# Mutating a nanobody against a Methanocella FAS1 domain protein

The target is a FAS1 domain-containing protein from Methanocella, and the sequence shown may be just one domain of it. Its binding site combines a helical surface with an adjoining loop.

Target sequence: MGDVLRPLNEMTASEVLGEEGMFTNFIRALELSGVGDMLEKKGPYTIFAPTDEVFNEYTMGGLAGSAKLEDLLWHFIVPGKYTYEDLHRLHLLKTVGGYLLRIEAHDGIRVNGADIAKPDIPYNKGVIHEITKAEGP

Starting nanobody: QVQLVESGGGLVQAGGSLRLSCAASGSTDSILPRGWYRQAPGKQRELVAAIFSNGDTNYADSVKGRFTLSRDNAKNTVYLQMNSLKPEDTAVYYCNVLGKEWYWGQGTQVTVSS

Modelled complex:
Amino acid sequence: MGDVLRPLNEMTASEVLGEEGMFTNFIRALELSGVGDMLEKKGPYTIFAPTDEVFNEYTMGGLAGSAKLEDLLWHFIVPGKYTYEDLHRLHLLKTVGGYLLRIEAHDGIRVNGADIAKPDIPYNKGVIHEITKAEGP
Amino acid sequence: QVQLVESGGGLVQAGGSLRLSCAASGSTDSILPRGWYRQAPGKQRELVAAIFSNGDTNYADSVKGRFTLSRDNAKNTVYLQMNSLKPEDTAVYYCNVLGKEWYWGQGTQVTVSS
Repeated sequence: MGDVLRPLNEMTASEVLGEEGMFTNFIRALELSGVGDMLEKKGPYTIFAPTDEVFNEYTMGGLAGSAKLEDLLWHFIVPGKYTYEDLHRLHLLKTVGGYLLRIEAHDGIRVNGADIAKPDIPYNKGVIHEITKAEGP
Repeated sequence: QVQLVESGGGLVQAGGSLRLSCAASGSTDSILPRGWYRQAPGKQRELVAAIFSNGDTNYADSVKGRFTLSRDNAKNTVYLQMNSLKPEDTAVYYCNVLGKEWYWGQGTQVTVSS
């Protein structure tokens, strides 16, 4: 045992996500943009953290080459704390950047077409829902 | 800020190969997402290939299997190896990097004759 175990609700979003290895590009973007620091100053937030596959696909989309990195990241971050249970009762959420997230609750929850793979992960300023590329239609 | 210099373009016969280079200066302690885009006359600029901070690569369907993206972190340079070139690959090729903003190079012409 070389590491100090910390409760997730005492860790930053980047620290929580960094333990899994699937969010490398999102974490790097949070650091480069300064959004990671901004998340620590205010809250609470709900973060829909994209896997590298989802994030890479997003950056190659229609926003690539025209948007600031900070603006891209605010599309994944919602003011307030919304649990997985809360999301079942919603159809839309407005991000910090003013972008609308479409919530589809059927067998599981999709957020703008991405599946929530691991919900309700606490961090020091709110909650993280990990999103992954949707399986099938 | 970040300056990008493309090189390696030129005229080549169909079926030939070229290697494009994109050297970056100025910006980064770490590997930034880098890409190659191309623009043919009268067409919109399109993504060709991208490499991300974790080493993941993405390729346009039209170039998969023919083009290979790689990078040399010590030289802060990204390479695009283009094999089995087709006349349809004729375009100005631009590299870019995603820092706090998108930074673009000046472009290098690739012309593939039939």

Numbering runs sequentially along each chain, without an antibody scheme. All structures and binding changes here are computed predictions, not measurements.

At the start, the nanobody's CDR2 loop faces the target's helices around Asn25, Asp52 and Asn56, while CDR1 touches the target's Leu32. CDR3 meets the target's Ala64, Gly65 and Leu69. Each trial mutates the best design so far, called the parent, and is compared with it.

## Trial 1: Phenylalanine in place of Ser53

With phenylalanine in place of Ser53 in CDR2, the modelled interface improves. The serine hydrogen-bonds to the target's Asn25, whereas the ring lies against Asn25, Arg28, Ala29 and Leu32. The binder's Asn54 also gains contact with Asn25. Covering this partly nonpolar helical surface seems to outweigh the lost bond, and Phe53 carries forward.

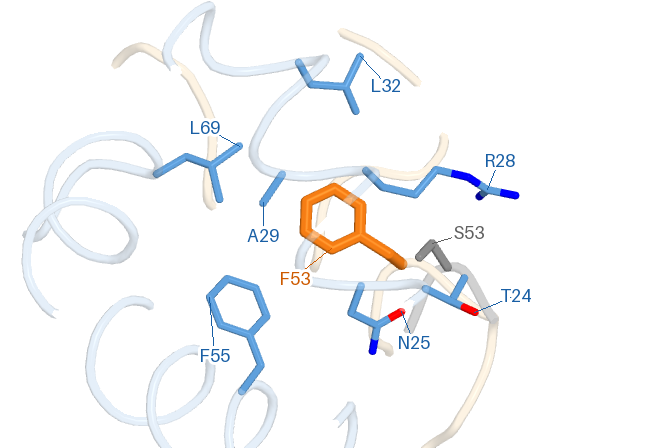
Phenylalanine (orange) in place of Ser53 (gray), with target residues in blue, including Asn25, Arg28, Ala29 and Leu32. The close-ups each come from a single predicted structure, whose polar contacts are dashed; a bond that most other predictions lack is treated as absent in the text.

## Trial 2: Histidine in place of Phe52, valine in place of Leu98, leucine in place of Trp102

Histidine in place of Phe52 in CDR2, with valine in place of Leu98 and leucine in place of Trp102 in CDR3, is predicted to destabilize the complex severely. In the parent, Phe52 rests on the target's Asn56, Thr59 and Met60, Leu98 on Leu69, and Trp102 on Ser66. The variant cannot be placed reliably on the target. Shrinking all three side chains may remove too much packing, though none can be singled out. The parent stays.

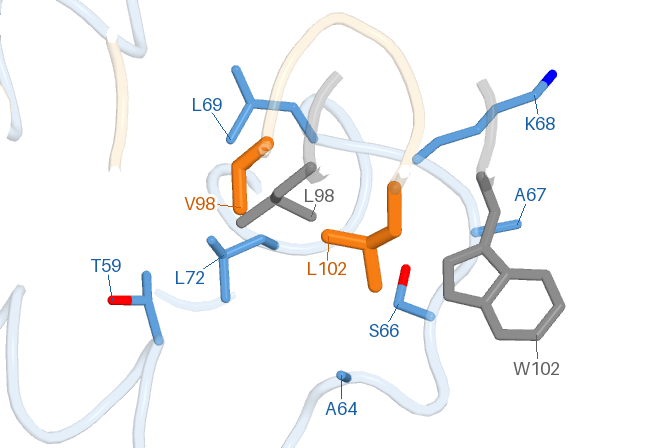
Valine in place of Leu98 and leucine in place of Trp102, near the target's Ser66 and Leu69.

## Trial 3: Valine in place of Ile31

Valine in place of Ile31 in CDR1 gives a better predicted binder. Either side chain only grazes the target's Arg28, so local contacts do not explain the result. The effect may be indirect, since the binder's Trp102 now touches the target's Ala64 and hydrogen-bonds to the backbone of Ala67. Val31 is kept.

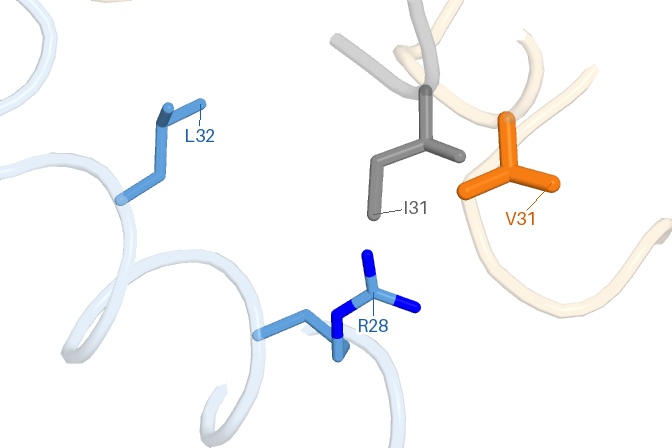
Valine in place of Ile31, with the target's Arg28 and Leu32.

## Trial 4: Glutamate in place of Asp56

Glutamate in place of Asp56 in CDR2 is expected to hurt. Both acids hydrogen-bond to the target's Asn56, and glutamate no longer sits near the like charge of the target's Asp52. That would ordinarily be welcome, so the contacts leave the loss unexplained. Asp56 stays.

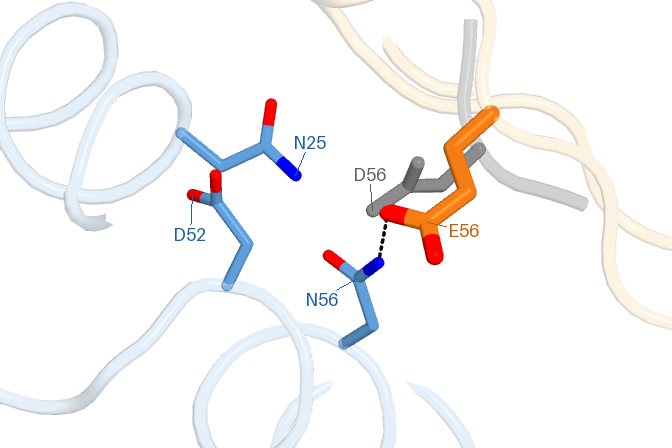
Glutamate in place of Asp56, with the target's Asn25, Asp52 and Asn56.

## Trial 5: Tryptophan in place of Phe52

Tryptophan in place of Phe52 is predicted to be harmless. In this parent, phenylalanine lies against the target's Asn56, and the larger ring adds Asn25 and Met60. There appears to be room for a bigger aromatic group but no clear reward, so Phe52 remains.

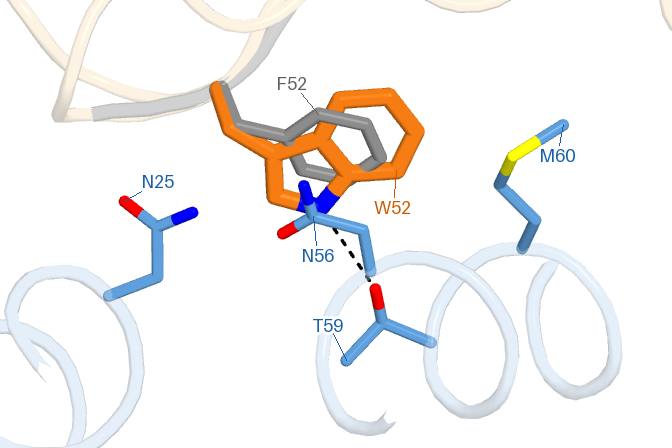
Tryptophan in place of Phe52, among the target's Asn25, Asn56, Thr59 and Met60.

## Trial 6: Tryptophan in place of Leu98

With tryptophan in place of Leu98, the modelled interface deteriorates. Leucine touches the target's Leu69, and tryptophan extends to Phe55 and Thr59 as well. However, the binder's framework residue Tyr37 loses contact with the target's Ala64. In this parent, the extra bulk may disturb nearby packing, and the mutation is dropped.

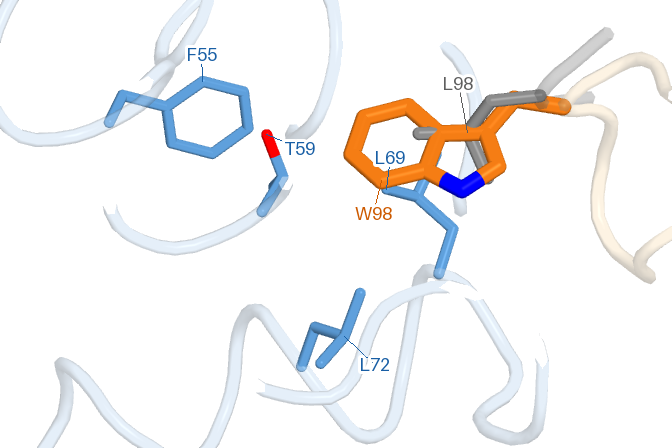
Tryptophan in place of Leu98, with the target's Phe55, Thr59, Leu69 and Leu72.

## Trial 7: Leucine in place of Phe52

Leucine in place of Phe52 makes a much poorer predicted binder. It keeps the contact with the target's Asn56 and adds Thr59, but the nanobody shifts. The binder's Asn54 loses its packing against Asn25 and its hydrogen bond to Asp52, while Tyr37 leaves Ala64. A flat ring may hold CDR2 in position in a way a branched chain cannot. Phe52 is retained.

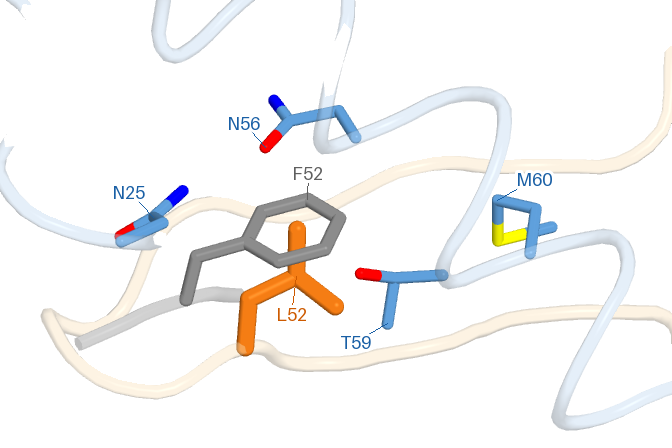
Leucine in place of Phe52, with the target's Asn25, Asn56, Thr59 and Met60.

## Trial 8: Tyrosine in place of Phe52

Tyrosine in place of Phe52 is predicted to be harmful. It still touches the target's Asn56, adds Asn25 and Phe55, and hydrogen-bonds to Thr59. The binder's Asp56 also moves away from the target's Asp52. These changes look favorable and do not account for the result, though burying a hydroxyl may cost more than its bond repays. The parent is unchanged.

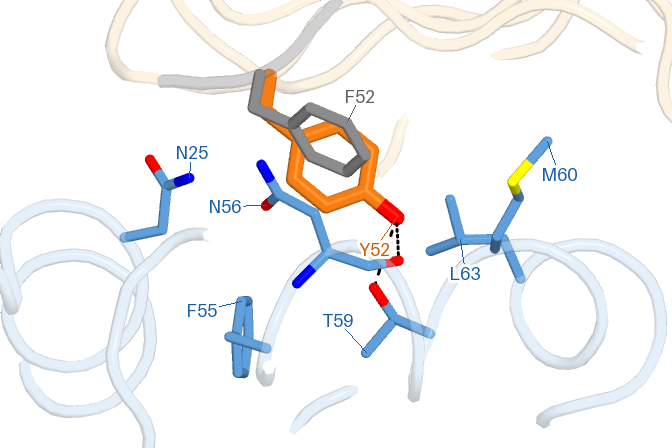
Tyrosine in place of Phe52, near the target's Asn25, Phe55, Asn56 and Thr59.

## Trial 9: Tyrosine in place of Leu32

Tyrosine in place of the binder's Leu32 in CDR1 is predicted to destabilize the complex. Old and new side chains both meet the target's own Leu32. In CDR3, Trp102 gains contact with the target's Ala67, but Lys100 loses its backbone hydrogen bond with Leu69, and Glu101 parts from Lys68. The larger residue may unsettle that loop, and the leucine stays.

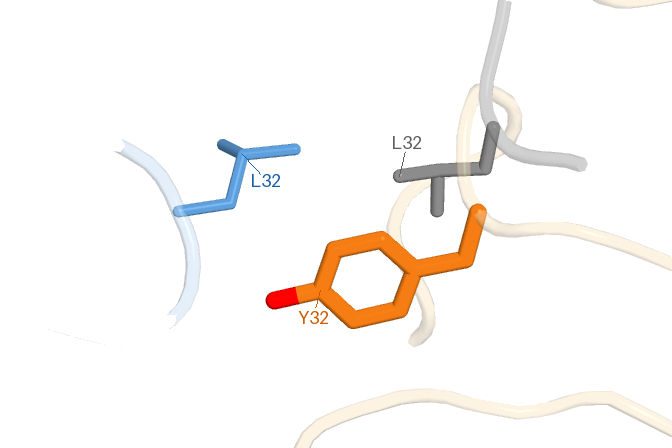
Tyrosine in place of the binder's Leu32, beside the target's Leu32.

## Trial 10: Leucine in place of Gly99

Leucine in place of Gly99 in CDR3 leaves the modelled interface about the same. Like glycine, it only brushes the target's Leu32 and Leu69, and the binder's Tyr37 loses contact with Ala64. The added side chain seems to find little to grip, so it is not adopted.

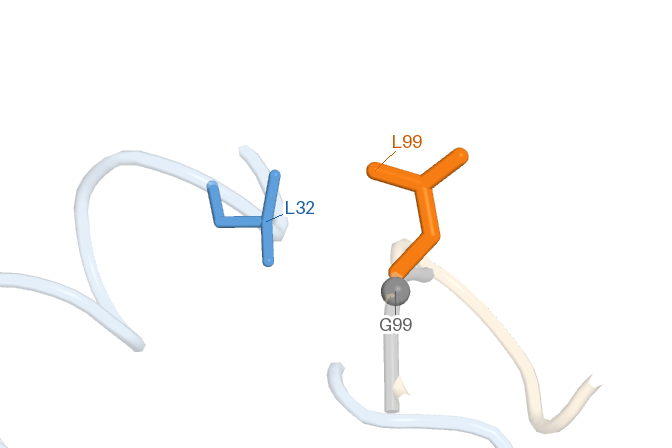
Leucine in place of Gly99, with the target's Leu32.

## Trial 11: Leucine in place of Pro33, isoleucine in place of Thr57, tryptophan in place of Leu98

Leucine in place of Pro33 in CDR1, isoleucine in place of Thr57 in CDR2 and tryptophan in place of Leu98 are together expected to help. Leu33 skims the target's Thr59, where proline has no steady contact, and position 57 makes no lasting contact before or after. Position 98 expands from the target's Leu69 to Thr59, Leu63 and Leu72 too.

The nanobody also shifts. Its Leu32 trades the target's Leu32 for Asn25 and Ala29, both of which Phe53 releases, and the backbone of its Asp29 hydrogen-bonds to Arg28. The new seating may explain the gain, but this trial cannot divide the credit. All three mutations carry forward.

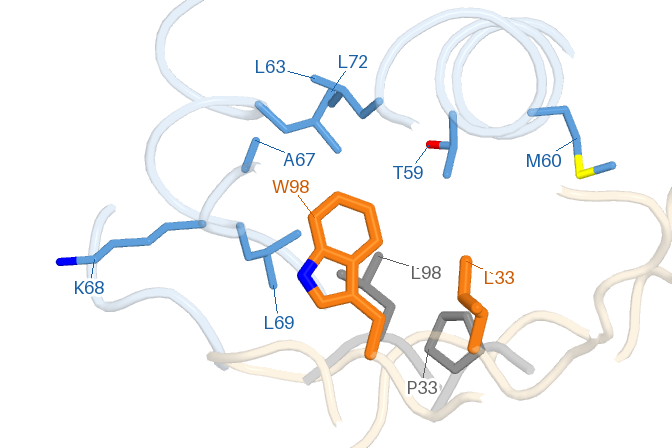
Leucine in place of Pro33 and tryptophan in place of Leu98, with the target's Thr59, Leu63, Leu69 and Leu72.

## Trial 12: Leucine in place of Trp98

Leucine in place of Trp98 is predicted to make little difference. It keeps the target's Leu69 while giving up Thr59, Leu63 and Leu72. This reversal suggests that the previous gain comes from Leu33, Ile57 or both, despite their scant contact with the target. The parent keeps Trp98.

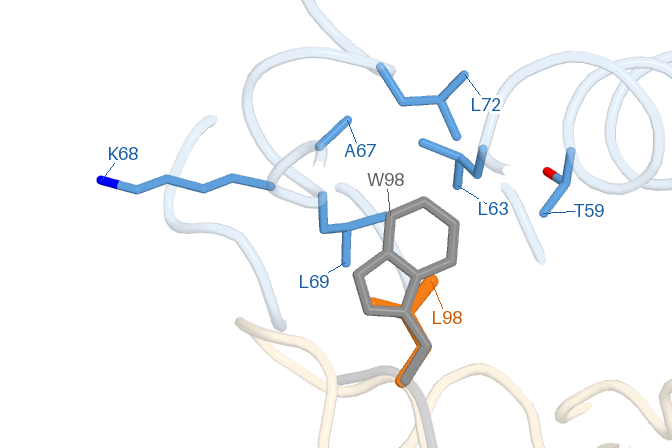
Leucine in place of Trp98, with the target's Thr59, Leu63, Leu69 and Leu72.

## Trial 13: Tryptophan in place of Phe52, lysine in place of Phe53, aspartate in place of Asn58

With tryptophan in place of Phe52, lysine in place of Phe53 and aspartate in place of Asn58, all in CDR2, the modelled interface deteriorates sharply. In the parent, Phe52 covers the target's Asn25, Asn56, Thr59 and Met60, and Phe53 lies on Thr24 and Arg28. Asn58 hydrogen-bonds to Asn56 and touches Met60.

No dependable binding arrangement emerges for the variant. Trp52 alone is tolerated in an earlier parent, which casts suspicion on the new charges: lysine might repel the target's Arg28, and aspartate might be uncomfortable beside Met60. Neither is tested alone, and the set is discarded.

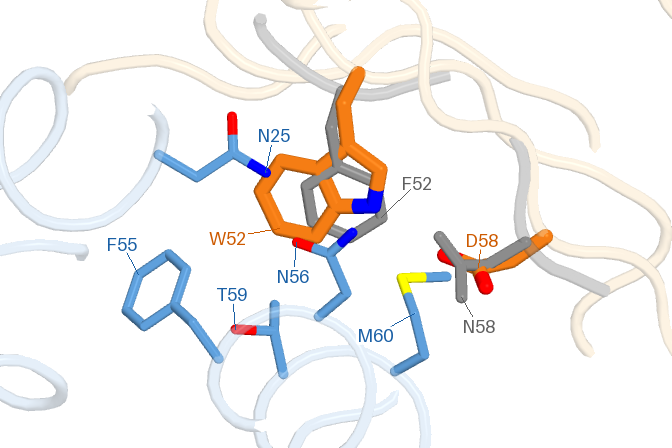
Tryptophan in place of Phe52 and aspartate in place of Asn58, near the target's Asn25, Asn56, Thr59 and Met60.

## Trial 14: Aspartate in place of Ser30, serine in place of Trp102

Aspartate in place of Ser30 in CDR1, paired with serine in place of Trp102, is predicted to stabilize the complex. Ser30 only grazes the target's Arg28 and Leu32, whereas Asp30 settles against Leu32. Trp102 sits loosely along the target's loop from Leu63 to Ala67, while Ser102 hydrogen-bonds to the backbone of Gly65.

The binder's Trp98 leaves Thr59, meets Gly65 and hydrogen-bonds to the backbone of Ala67. A smaller residue at 102 may let CDR3 fit this loop more closely, though either mutation could be responsible. Both are kept.

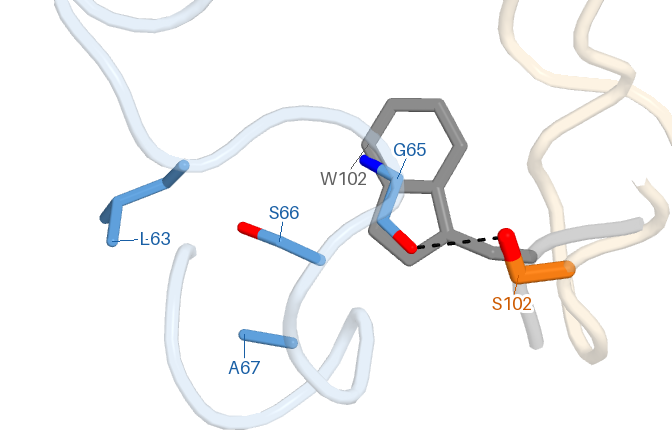
Serine in place of Trp102, beside the target's Leu63, Gly65, Ser66 and Ala67.

## Trial 15: Tryptophan in place of Phe53, valine in place of Trp98

Tryptophan in place of Phe53 and valine in place of Trp98 yield a poorer predicted binder. Position 53 keeps the target's Arg28 but loses Thr24. Valine touches only Leu63, giving up tryptophan's contacts with Ala64, Gly65, Leu69 and Leu72 and its bond to Ala67.

The binder's Tyr37 and Ser102 both lose hydrogen bonds to Gly65, although Phe52 gains Met60 and Asn54 swaps packing on Thr24 for a hydrogen bond. A looser hold on the target's loop is a plausible cause, but the mutations are not separated. Neither is kept.

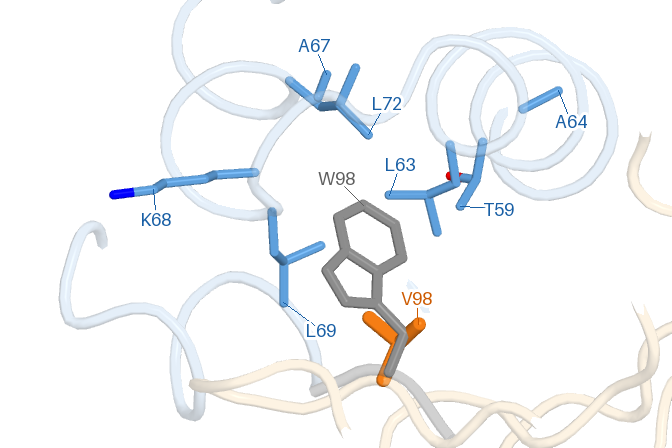
Valine in place of Trp98, with the target's Leu63, Ala64, Ala67, Leu69 and Leu72.

## Trial 16: Leucine in place of Asn96

Leucine in place of Asn96 in CDR3 is predicted to be neutral. Asparagine just reaches the target's Gly65, while leucine rests against Ala64 and Gly65. The binder's Tyr37 loses its hydrogen bond to the Gly65 backbone, perhaps cancelling the added packing. Asn96 stays.

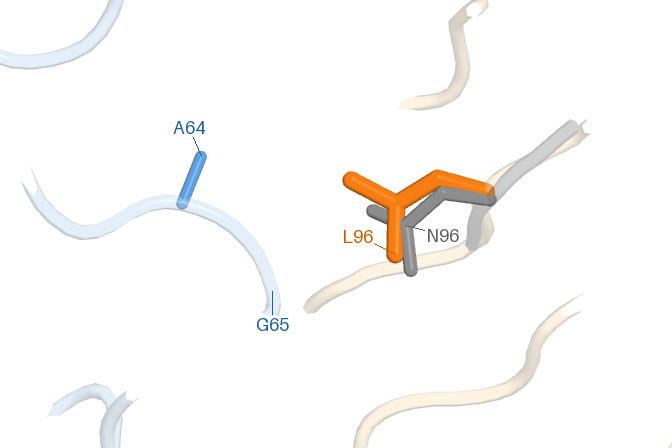
Leucine in place of Asn96, beside the target's Ala64 and Gly65.

## The resulting nanobody

The best design comes from trial 14 and carries Asp30, Val31, Leu33, Phe53, Ile57, Trp98 and Ser102. It is a far better predicted binder than the starting nanobody, and its interface is modelled with confidence.

Final nanobody: QVQLVESGGGLVQAGGSLRLSCAASGSTDDVLLRGWYRQAPGKQRELVAAIFFNGDINYADSVKGRFTLSRDNAKNTVYLQMNSLKPEDTAVYYCNVWGKESYWGQGTQVTVSS

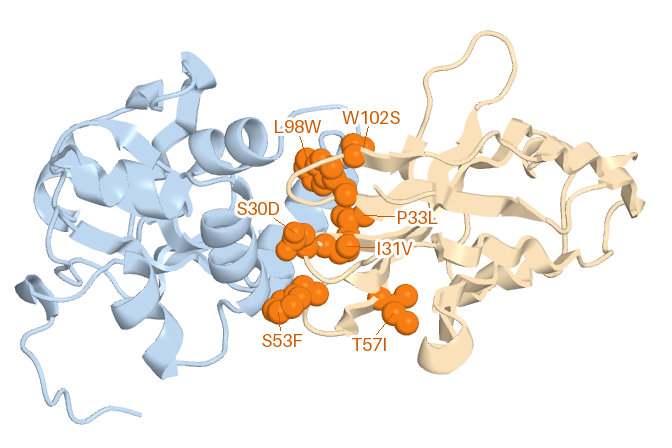
The final complex, with the target in pale blue, the binder in pale orange and side chains that differ from the start as orange spheres.

## What this target wants from a binder

On the target's helices, the predictions favor nonpolar packing edged by hydrogen bonds. The binder's Phe52 covers the target's Asn25, Asn56 and Thr59, with tryptophan a tolerated substitute. Phe53 lies against Thr24 and Arg28, and the binder's Leu32 spans Asn25, Arg28, Ala29 and Phe55. Short polar side chains complete this patch: the binder's Asn54 bonds to Asn25 and Asp52, and its Asp56 and Asn58 bond to the target's Asn56.

Along the target's loop, the favored design hydrogen-bonds to the backbone from Ala64 to Ala67 through Tyr37, Trp98 and Ser102. Position 98 seems to need a hydrophobic side chain that reaches the target's Leu69, with the choice of leucine or tryptophan depending on the rest of the binder. Val31, the Leu33 and Ile57 pair, and the Asp30 and Ser102 pair are also favored.

The predictions argue against leucine or tyrosine at binder position 52, tyrosine at 32 and glutamate at 56. Valine at 98, histidine at 52, leucine at 102, lysine or tryptophan at 53 and aspartate at 58 are suspect, but appear only in combinations. Extra contacts alone are a poor guide, and each mutation is best judged by how the whole nanobody sits across both helices and loop.